# Editing a minibinder against an Actinomadura peptidase C-terminal domain protein

The surface this binder covers is built from strands and loops, with a small nonpolar patch, a run of glycines and several acidic side chains. It belongs to the target, a peptidase C-terminal archaeal/bacterial domain-containing protein from Actinomadura.

Target sequence: MPATNSAEYRTSADPEIFGIGVDAEYDYGPVPQPSPHGWFGACEHEITIRVAHPDQVAYPLLLEAWDSEPPTPKPLPDVEGTFLLNISSGSLGVNEGGGGFEPEVISVEPGKYYVRISGYGRDSGTSAEDGGERYLAQMWPTG

Starting binder sequence: QYERFGLSAVEYAVRMMQFFRRLRKAGLPPEDAKVSPIDLTPEQRKARRERNVAAFQRMLEEQQRRAQ

Backbone model:
Amino acid sequence: MPATNSAEYRTSADPEIFGIGVDAEYDYGPVPQPSPHGWFGACEHEITIRVAHPDQVAYPLLLEAWDSEPPTPKPLPDVEGTFLLNISSGSLGVNEGGGGFEPEVISVEPGKYYVRISGYGRDSGTSAEDGGERYLAQMWPTG
Amino acid sequence: QYERFGLSAVEYAVRMMQFFRRLRKAGLPPEDAKVSPIDLTPEQRKARRERNVAAFQRMLEEQQRRAQ
């Protein structure tokens, strides 16, 4: 049951949000804005994440490609959502806001994917100095 | 800094995200796009942020000019 491919990245959120997005040379349209009280925004080409601890310098992000839906990760995350991305280019990048766009963070077969985002270290008792806020993004083909 | 543009932090970040996607569409990626923040000193991170703010301001001014 291992991931078929994975990539480790450390993203900034400059300020407050970062995105996981389809890496392409054409305009997919607007970047989705997280709702005022939510932790995410999403559309078919990008998922944006509002971090809980904006003073943390960098957020570990593990991206995993799977052949089919992986088990729910352990430990259970503080936040979780499953989204649909049309990874038409076969390439995902990370959008760091004012930090720029990092291309080609992970490559997959082009197609539509379920993407499950799990966020950790977001609880009010966690501090930015712990460096504990981190994310897992697992993707698998819709079929 | 984003407050001088009349934007919340989230609104600014989303606009910066859109800006960098459009630069990739034009074949003009930002000069330090591949440098991880963990590999930068605090001074370098500040400089990158300032350059990106200036680029964003230039884009807004160009958009205003074109609206005329």

The 68-residue binder has two helices joined by a loop. Its first helix lies across target P15, I17 and V31, while its second reaches target D14, G98 and G99. Every structure here is predicted, and every verdict on binding is computed from those structures rather than measured.

## F20Y/R48L

Q: What happens when F20 in the first helix gains a hydroxyl and R48 in the second becomes leucine?

A: The variant is predicted to bind worse than the start. Originally, F20 rests on target G97, G98 and G100, and R48 on target G99. The model cannot place the variant reliably, so there are no new contacts to explain the loss.

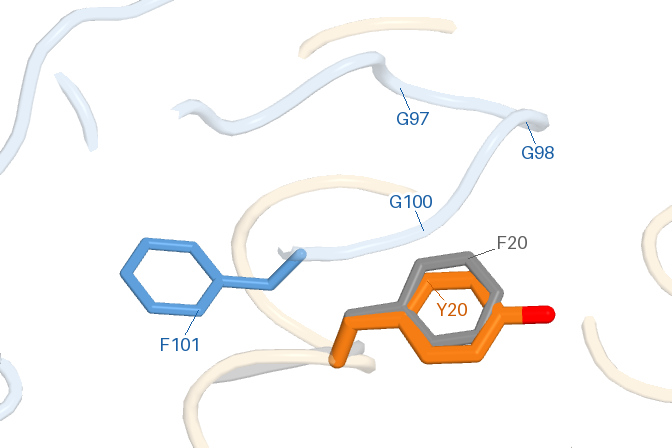
F20Y beside target G97, G98, G100 and F101, with the old side chain gray, the new one orange and target residues blue. Only one of the repeated predictions is pictured each time, with dashes for its possible hydrogen bonds; a bond that most other predictions lack is treated as absent in the text.

## E11N/Q18H

Q: How do two polar swaps along the first helix fare?

A: Predicted binding is about the same, and the starting design stays. N11 gains a hydrogen bond to target Q33. H18 bonds to target D27, replacing the bonds from Q18 to the backbone of target G29 and V31. The gains and losses may cancel.

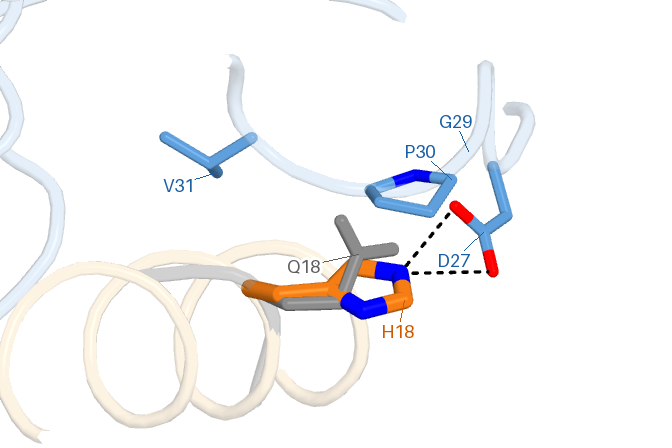
Q18H with target D27, G29, P30 and V31.

## I38S/R49K

Q: What about serine in the connecting loop and lysine in the second helix?

A: This pair is predicted to bind better and becomes the best design so far. I38 hardly reached the target, whereas S38 hydrogen-bonds to target E102 through both backbone and side chain. K49 lies against target D14 and G98, without the salt bridge R49 made to D14. A newly anchored loop is a plausible cause, though the edits come together and the binder also shifts.

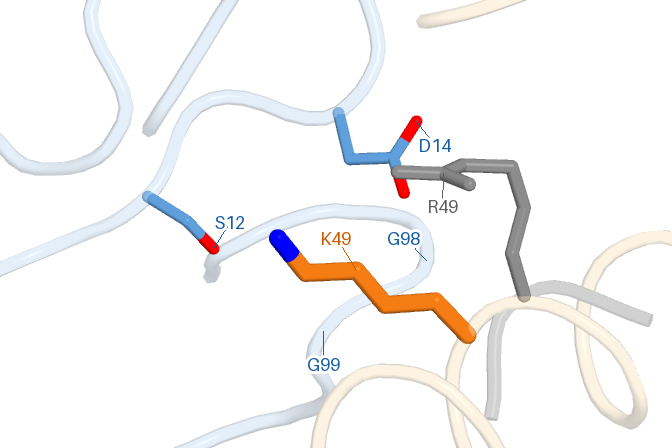
R49K near target S12, D14, G98 and G99.

## M17A/R21K

Q: With I38S/R49K carried forward, what does shortening two first-helix side chains do?

A: By the model, binding is less likely. M17 covered target I17, F18, V31 and N95, but A17 keeps only V31 and a backbone bond to N95. K21 retains the salt bridge to target E46 and loses the one to D27. Both probably lack the reach of the originals.

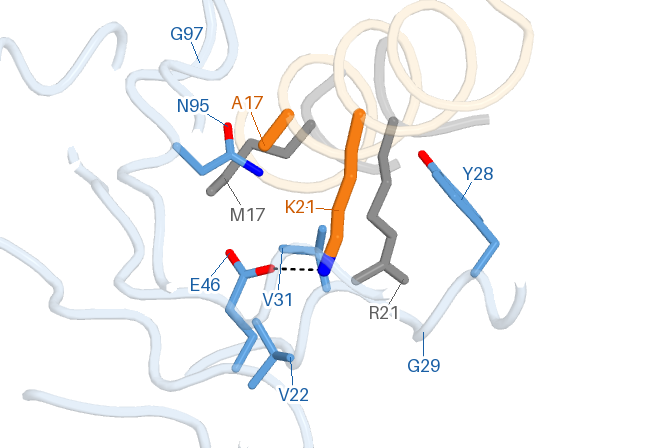
M17A and R21K among target G29, V31, E46 and N95.

## A9R/K49A

Q: Suppose a positive charge moves from the second helix to the first?

A: The result is predicted to bind worse. R9 forms a salt bridge with target E16, while A49 only grazes target D14 and G98, where lysine made close contact. The new charge pair apparently does not offset what is lost.

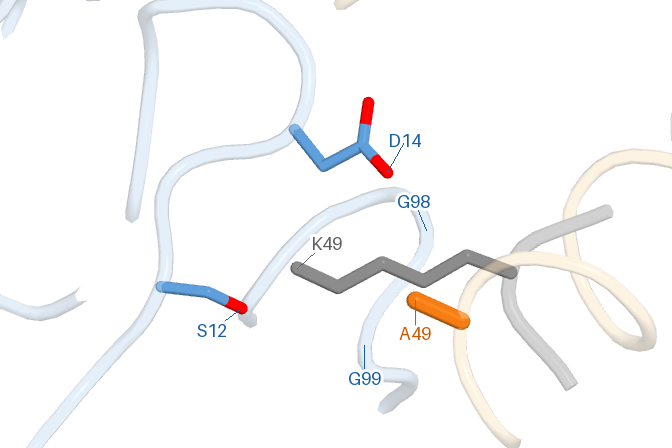
K49A near target S12, D14, G98 and G99.

## M17T/R24F

Q: How does the first helix respond to threonine at 17 and phenylalanine at 24?

A: The variant is predicted to bind far worse, and its placement is uncertain. The edits remove the methionine lying on the nonpolar patch and the arginine paired with target D23. Either could matter.

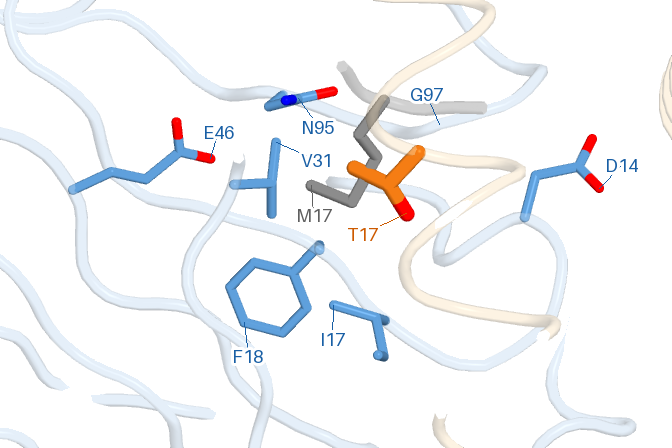
M17T with target I17, F18, V31 and N95.

## S38G/R48L

Q: What follows from glycine in the loop and leucine in the second helix?

A: Binding becomes less likely, by the model. S38 bonded to target E102 and R48 to the backbone of target G99, and neither replacement holds a lasting contact. The loss of these polar anchors is a likely explanation.

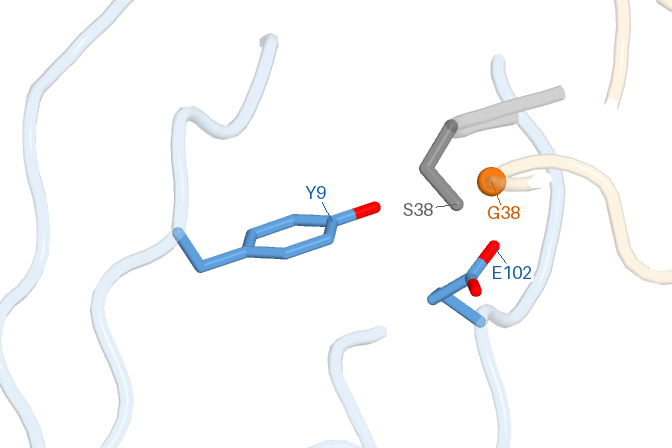
S38G beside target Y9 and E102.

## A13L/P37I

Q: What do branched nonpolar side chains do at helix position 13 and loop position 37?

A: They yield a design predicted to bind worse. L13 adds contact with target E16. I37 gains a backbone bond to target E102 but leaves target F101, and the binder's S38 loses its own backbone bond to E102. Proline may help hold the loop in shape.

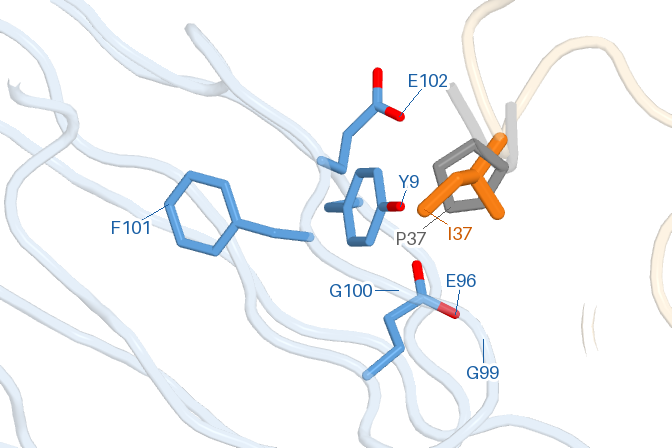
P37I with target E96, G100, F101 and E102.

## M17Q/Q18P

Q: What if neighbors in the first helix become glutamine and proline?

A: The model finds binding far less likely and settles on no dependable arrangement. Glutamine puts a polar group where M17 met nonpolar target residues. Proline removes the side chain that bonded to the backbone of target V31 and may also distort the helix.

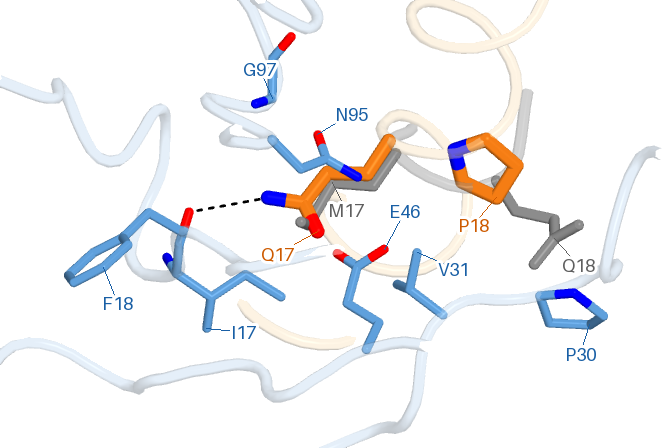
M17Q and Q18P near target I17, F18, P30 and V31.

## V10Y/R21I

Q: How do an aromatic ring at 10 and isoleucine at 21 affect the first helix's fit?

A: This variant is predicted to bind far worse. Y10 trades target Q33 for P34. I21 touches target Y28 but cannot make arginine's salt bridges to target D27 and E46. The binder shifts and its V14 leaves target V31 and Q33, so added bulk and lost charge may both contribute.

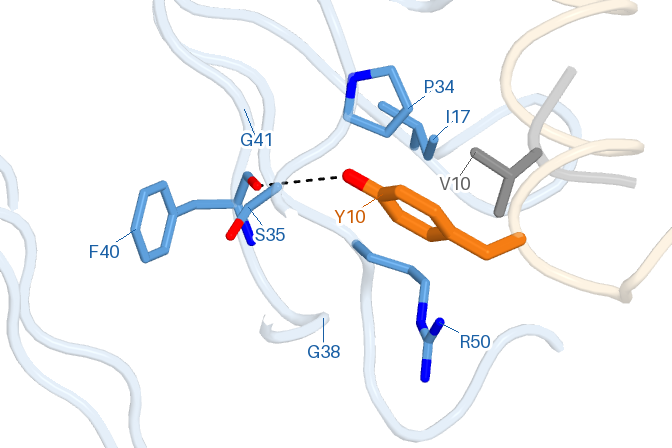
V10Y with target I17, P34 and R50.

## F20L/V35I

Q: What comes of leucine at helix position 20 and isoleucine at loop position 35?

A: The variant is more likely to bind, by the model, and is now the best design so far. F20 had only brushed target G97 in the previous best, while L20 settles on target G98. Position 35 makes no lasting contact before or after. Leucine may fit the glycine run more closely, though neither edit is tested alone.

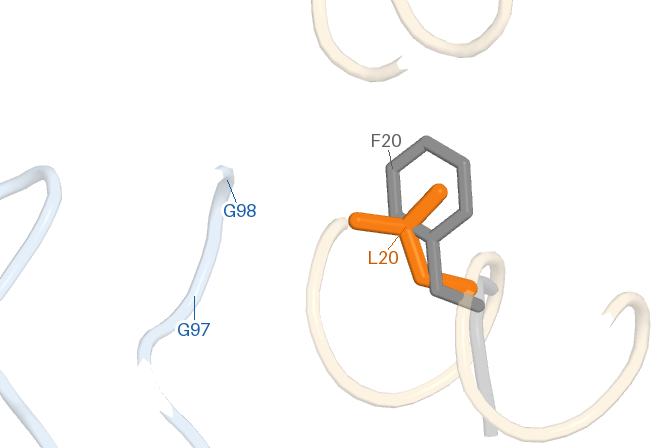
F20L beside target G97 and G98.

## Y2R/E11A

Q: With F20L/V35I also kept, what does a more positive N-terminal region do?

A: The design is predicted to bind worse. R2 loses tyrosine's faint touch on target E16, and position 11 skims target Q33 either way. Elsewhere, binder R21 loses a hydrogen bond to target Y28. The contacts at the edited positions explain little.

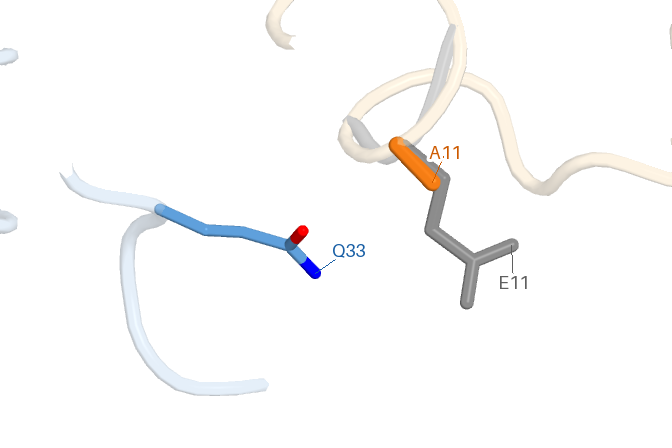
E11A beside target Q33.

## M16S/K25R

Q: What about serine at 16 and arginine at 25, both in the first helix?

A: Binding is far less likely, by the model. S16 loses methionine's close contact with target G98. R25 lies along target E25, Y26 and D27, giving up lysine's salt bridge to D23 and bond to the A24 backbone. Binder S38 also loses both bonds to target E102, suggesting that the disturbance spreads to the loop.

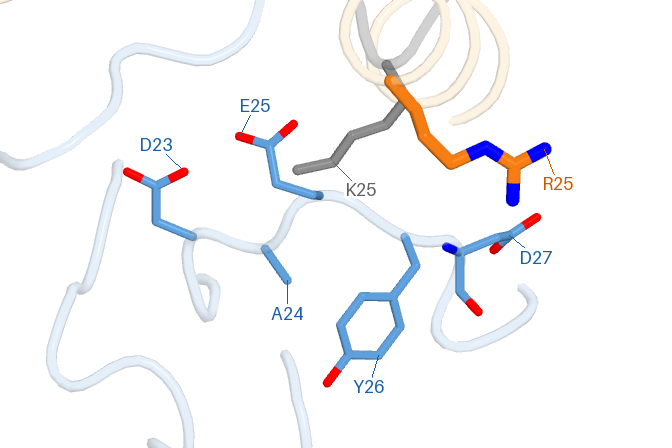
K25R alongside target D23 through D27.

## V10I/Y12N

Q: How does the first helix fare with a slightly larger residue at 10 and a smaller, polar one at 12?

A: The pair is predicted to bind far worse. I10 adds target I17, P34 and R50 to valine's contact with Q33, but N12 abandons target P15. Aromatic rings often stack well on proline, so losing Y12 may be costly, although I10 could share the blame.

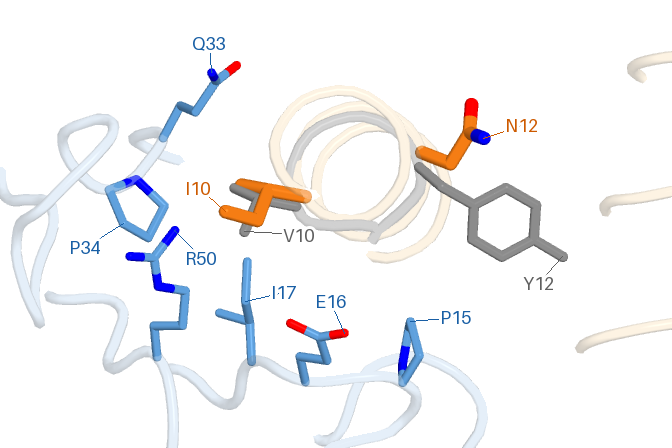
V10I and Y12N with target P15, I17, Q33, P34 and R50.

## Y2A/S36P

Q: What happens with alanine near the N-terminus and proline at loop position 36?

A: This design is predicted to bind better and takes over as the best design so far. P36 exchanges serine's hydrogen bond to target E102 for close contact with E102 and P103. A2 makes no lasting contact, and Y2 made little. Consecutive prolines may stiffen the binder's loop in a suitable shape, but the effects of the two edits cannot be separated.

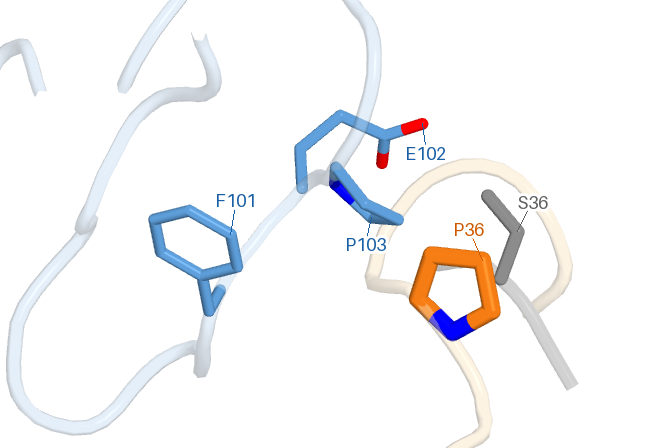
S36P beside target F101, E102 and P103.

## V10I/K49H

Q: Keeping Y2A/S36P as well, what do isoleucine at 10 and histidine at 49 bring?

A: By the model, the variant is far less likely to bind. I10 keeps target Q33 and R50 but loses P34. H49 makes a hydrogen bond to target D14, where K49 now had a salt bridge. Binder Y12 also leaves target P15, so both V10I variants lack that contact, which may matter.

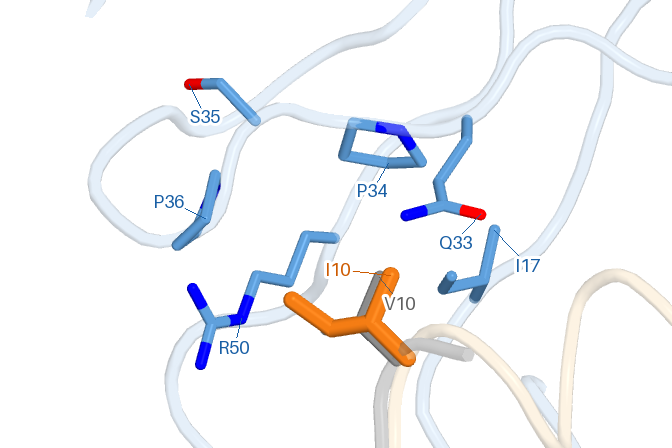
V10I near target I17, Q33, P34 and R50.

## S38G/M59Y

Q: What if glycine at loop position 38 comes with tyrosine late in the second helix?

A: The variant is predicted to bind worse. G38 loses both of serine's bonds to target E102, while position 59 has no lasting contact in either form. That makes the loop edit the likelier cause.

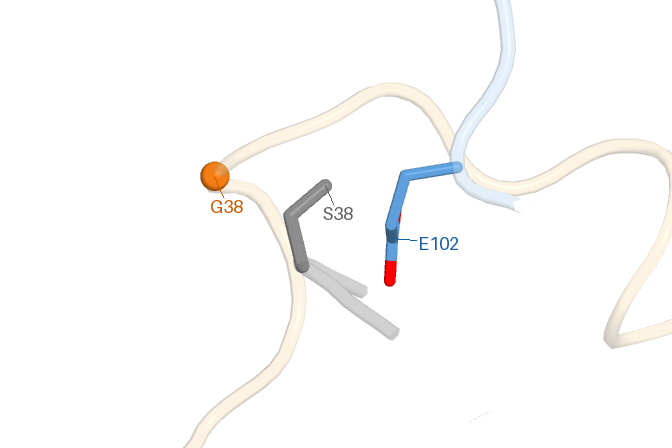
S38G beside target E102.

## S38K/R48N

Q: How do lysine in the loop and asparagine in the second helix compare?

A: Together they make binding far less likely, by the model. K38 keeps the backbone bond to target E102 and adds a salt bridge. However, N48 loses arginine's bond to the target G99 backbone, and binder R24 loses its salt bridge to target D23. Once more, a new charge pair seems unable to cover other losses.

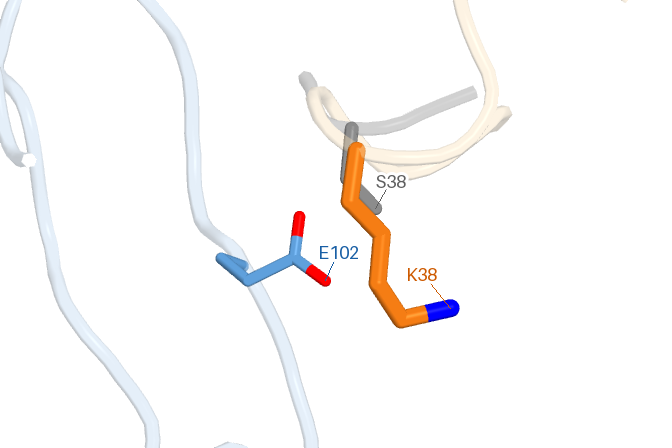
S38K beside target E102.

## S38F/R48L

Q: What if positions 38 and 48 both turn nonpolar?

A: The design is predicted to bind far worse. F38 rests on target Y9 instead of bonding to E102, and L48 merely skims target G98 and G99. Neither side chain can donate a hydrogen bond, which probably suits these sites poorly.

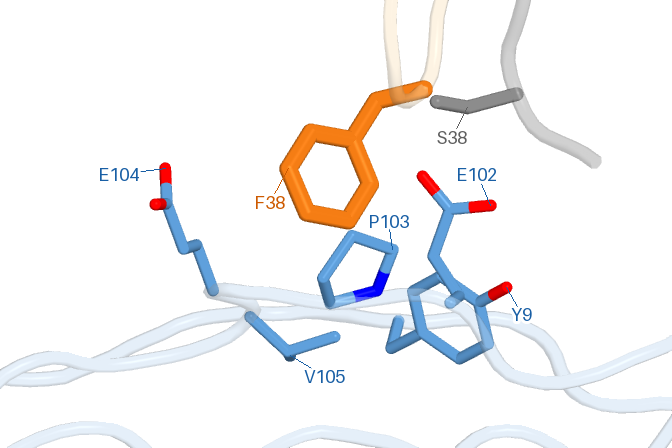
S38F with target Y9, E102 and P103.

## The resulting design

The overall best is the Y2A/S36P variant, which carries Y2A/F20L/V35I/S36P/I38S/R49K. It is predicted to bind far better than the start, and its interface is modelled with confidence.

Final binder sequence: QAERFGLSAVEYAVRMMQFLRRLRKAGLPPEDAKIPPSDLTPEQRKARKERNVAAFQRMLEEQQRRAQ

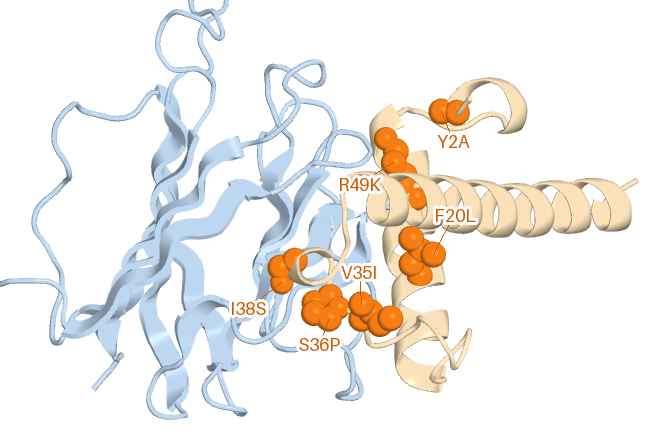
The whole final complex, with the target pale blue, the binder pale orange and side chains that differ from the start as orange spheres.

## What this target wants from a binder

Every variant changes two positions, so these preferences are inferences. Along the binder's first helix, the predictions favor compact nonpolar residues at V10, A13 and V14, an aromatic Y12 on target P15, and a long, flexible M17 across target I17, F18 and V31. Binder M16 and L20 extend that face. Polar partners border it: binder Q18 bonds to the target V31 backbone, and binder R21 and R24 pair with target E46 and D23.

In the binder's loop, the predictions favor rigid P36 and P37 against the target segment around F101 and E102, followed by a small, polar S38 that bonds twice to target E102. In the second helix, they favor the hydrogen-bond donors R48 and N52 facing the exposed backbone of target G99 and G98, with binder K49 beside target D14.

The predictions argue against enlarging binder position 10, shortening 12, 16 or 17, placing proline within the first helix, removing the charge at 21, 24 or 48, and replacing S38. An added salt bridge or a longer set of contacts does not ensure better predicted binding when existing anchors are lost along the way.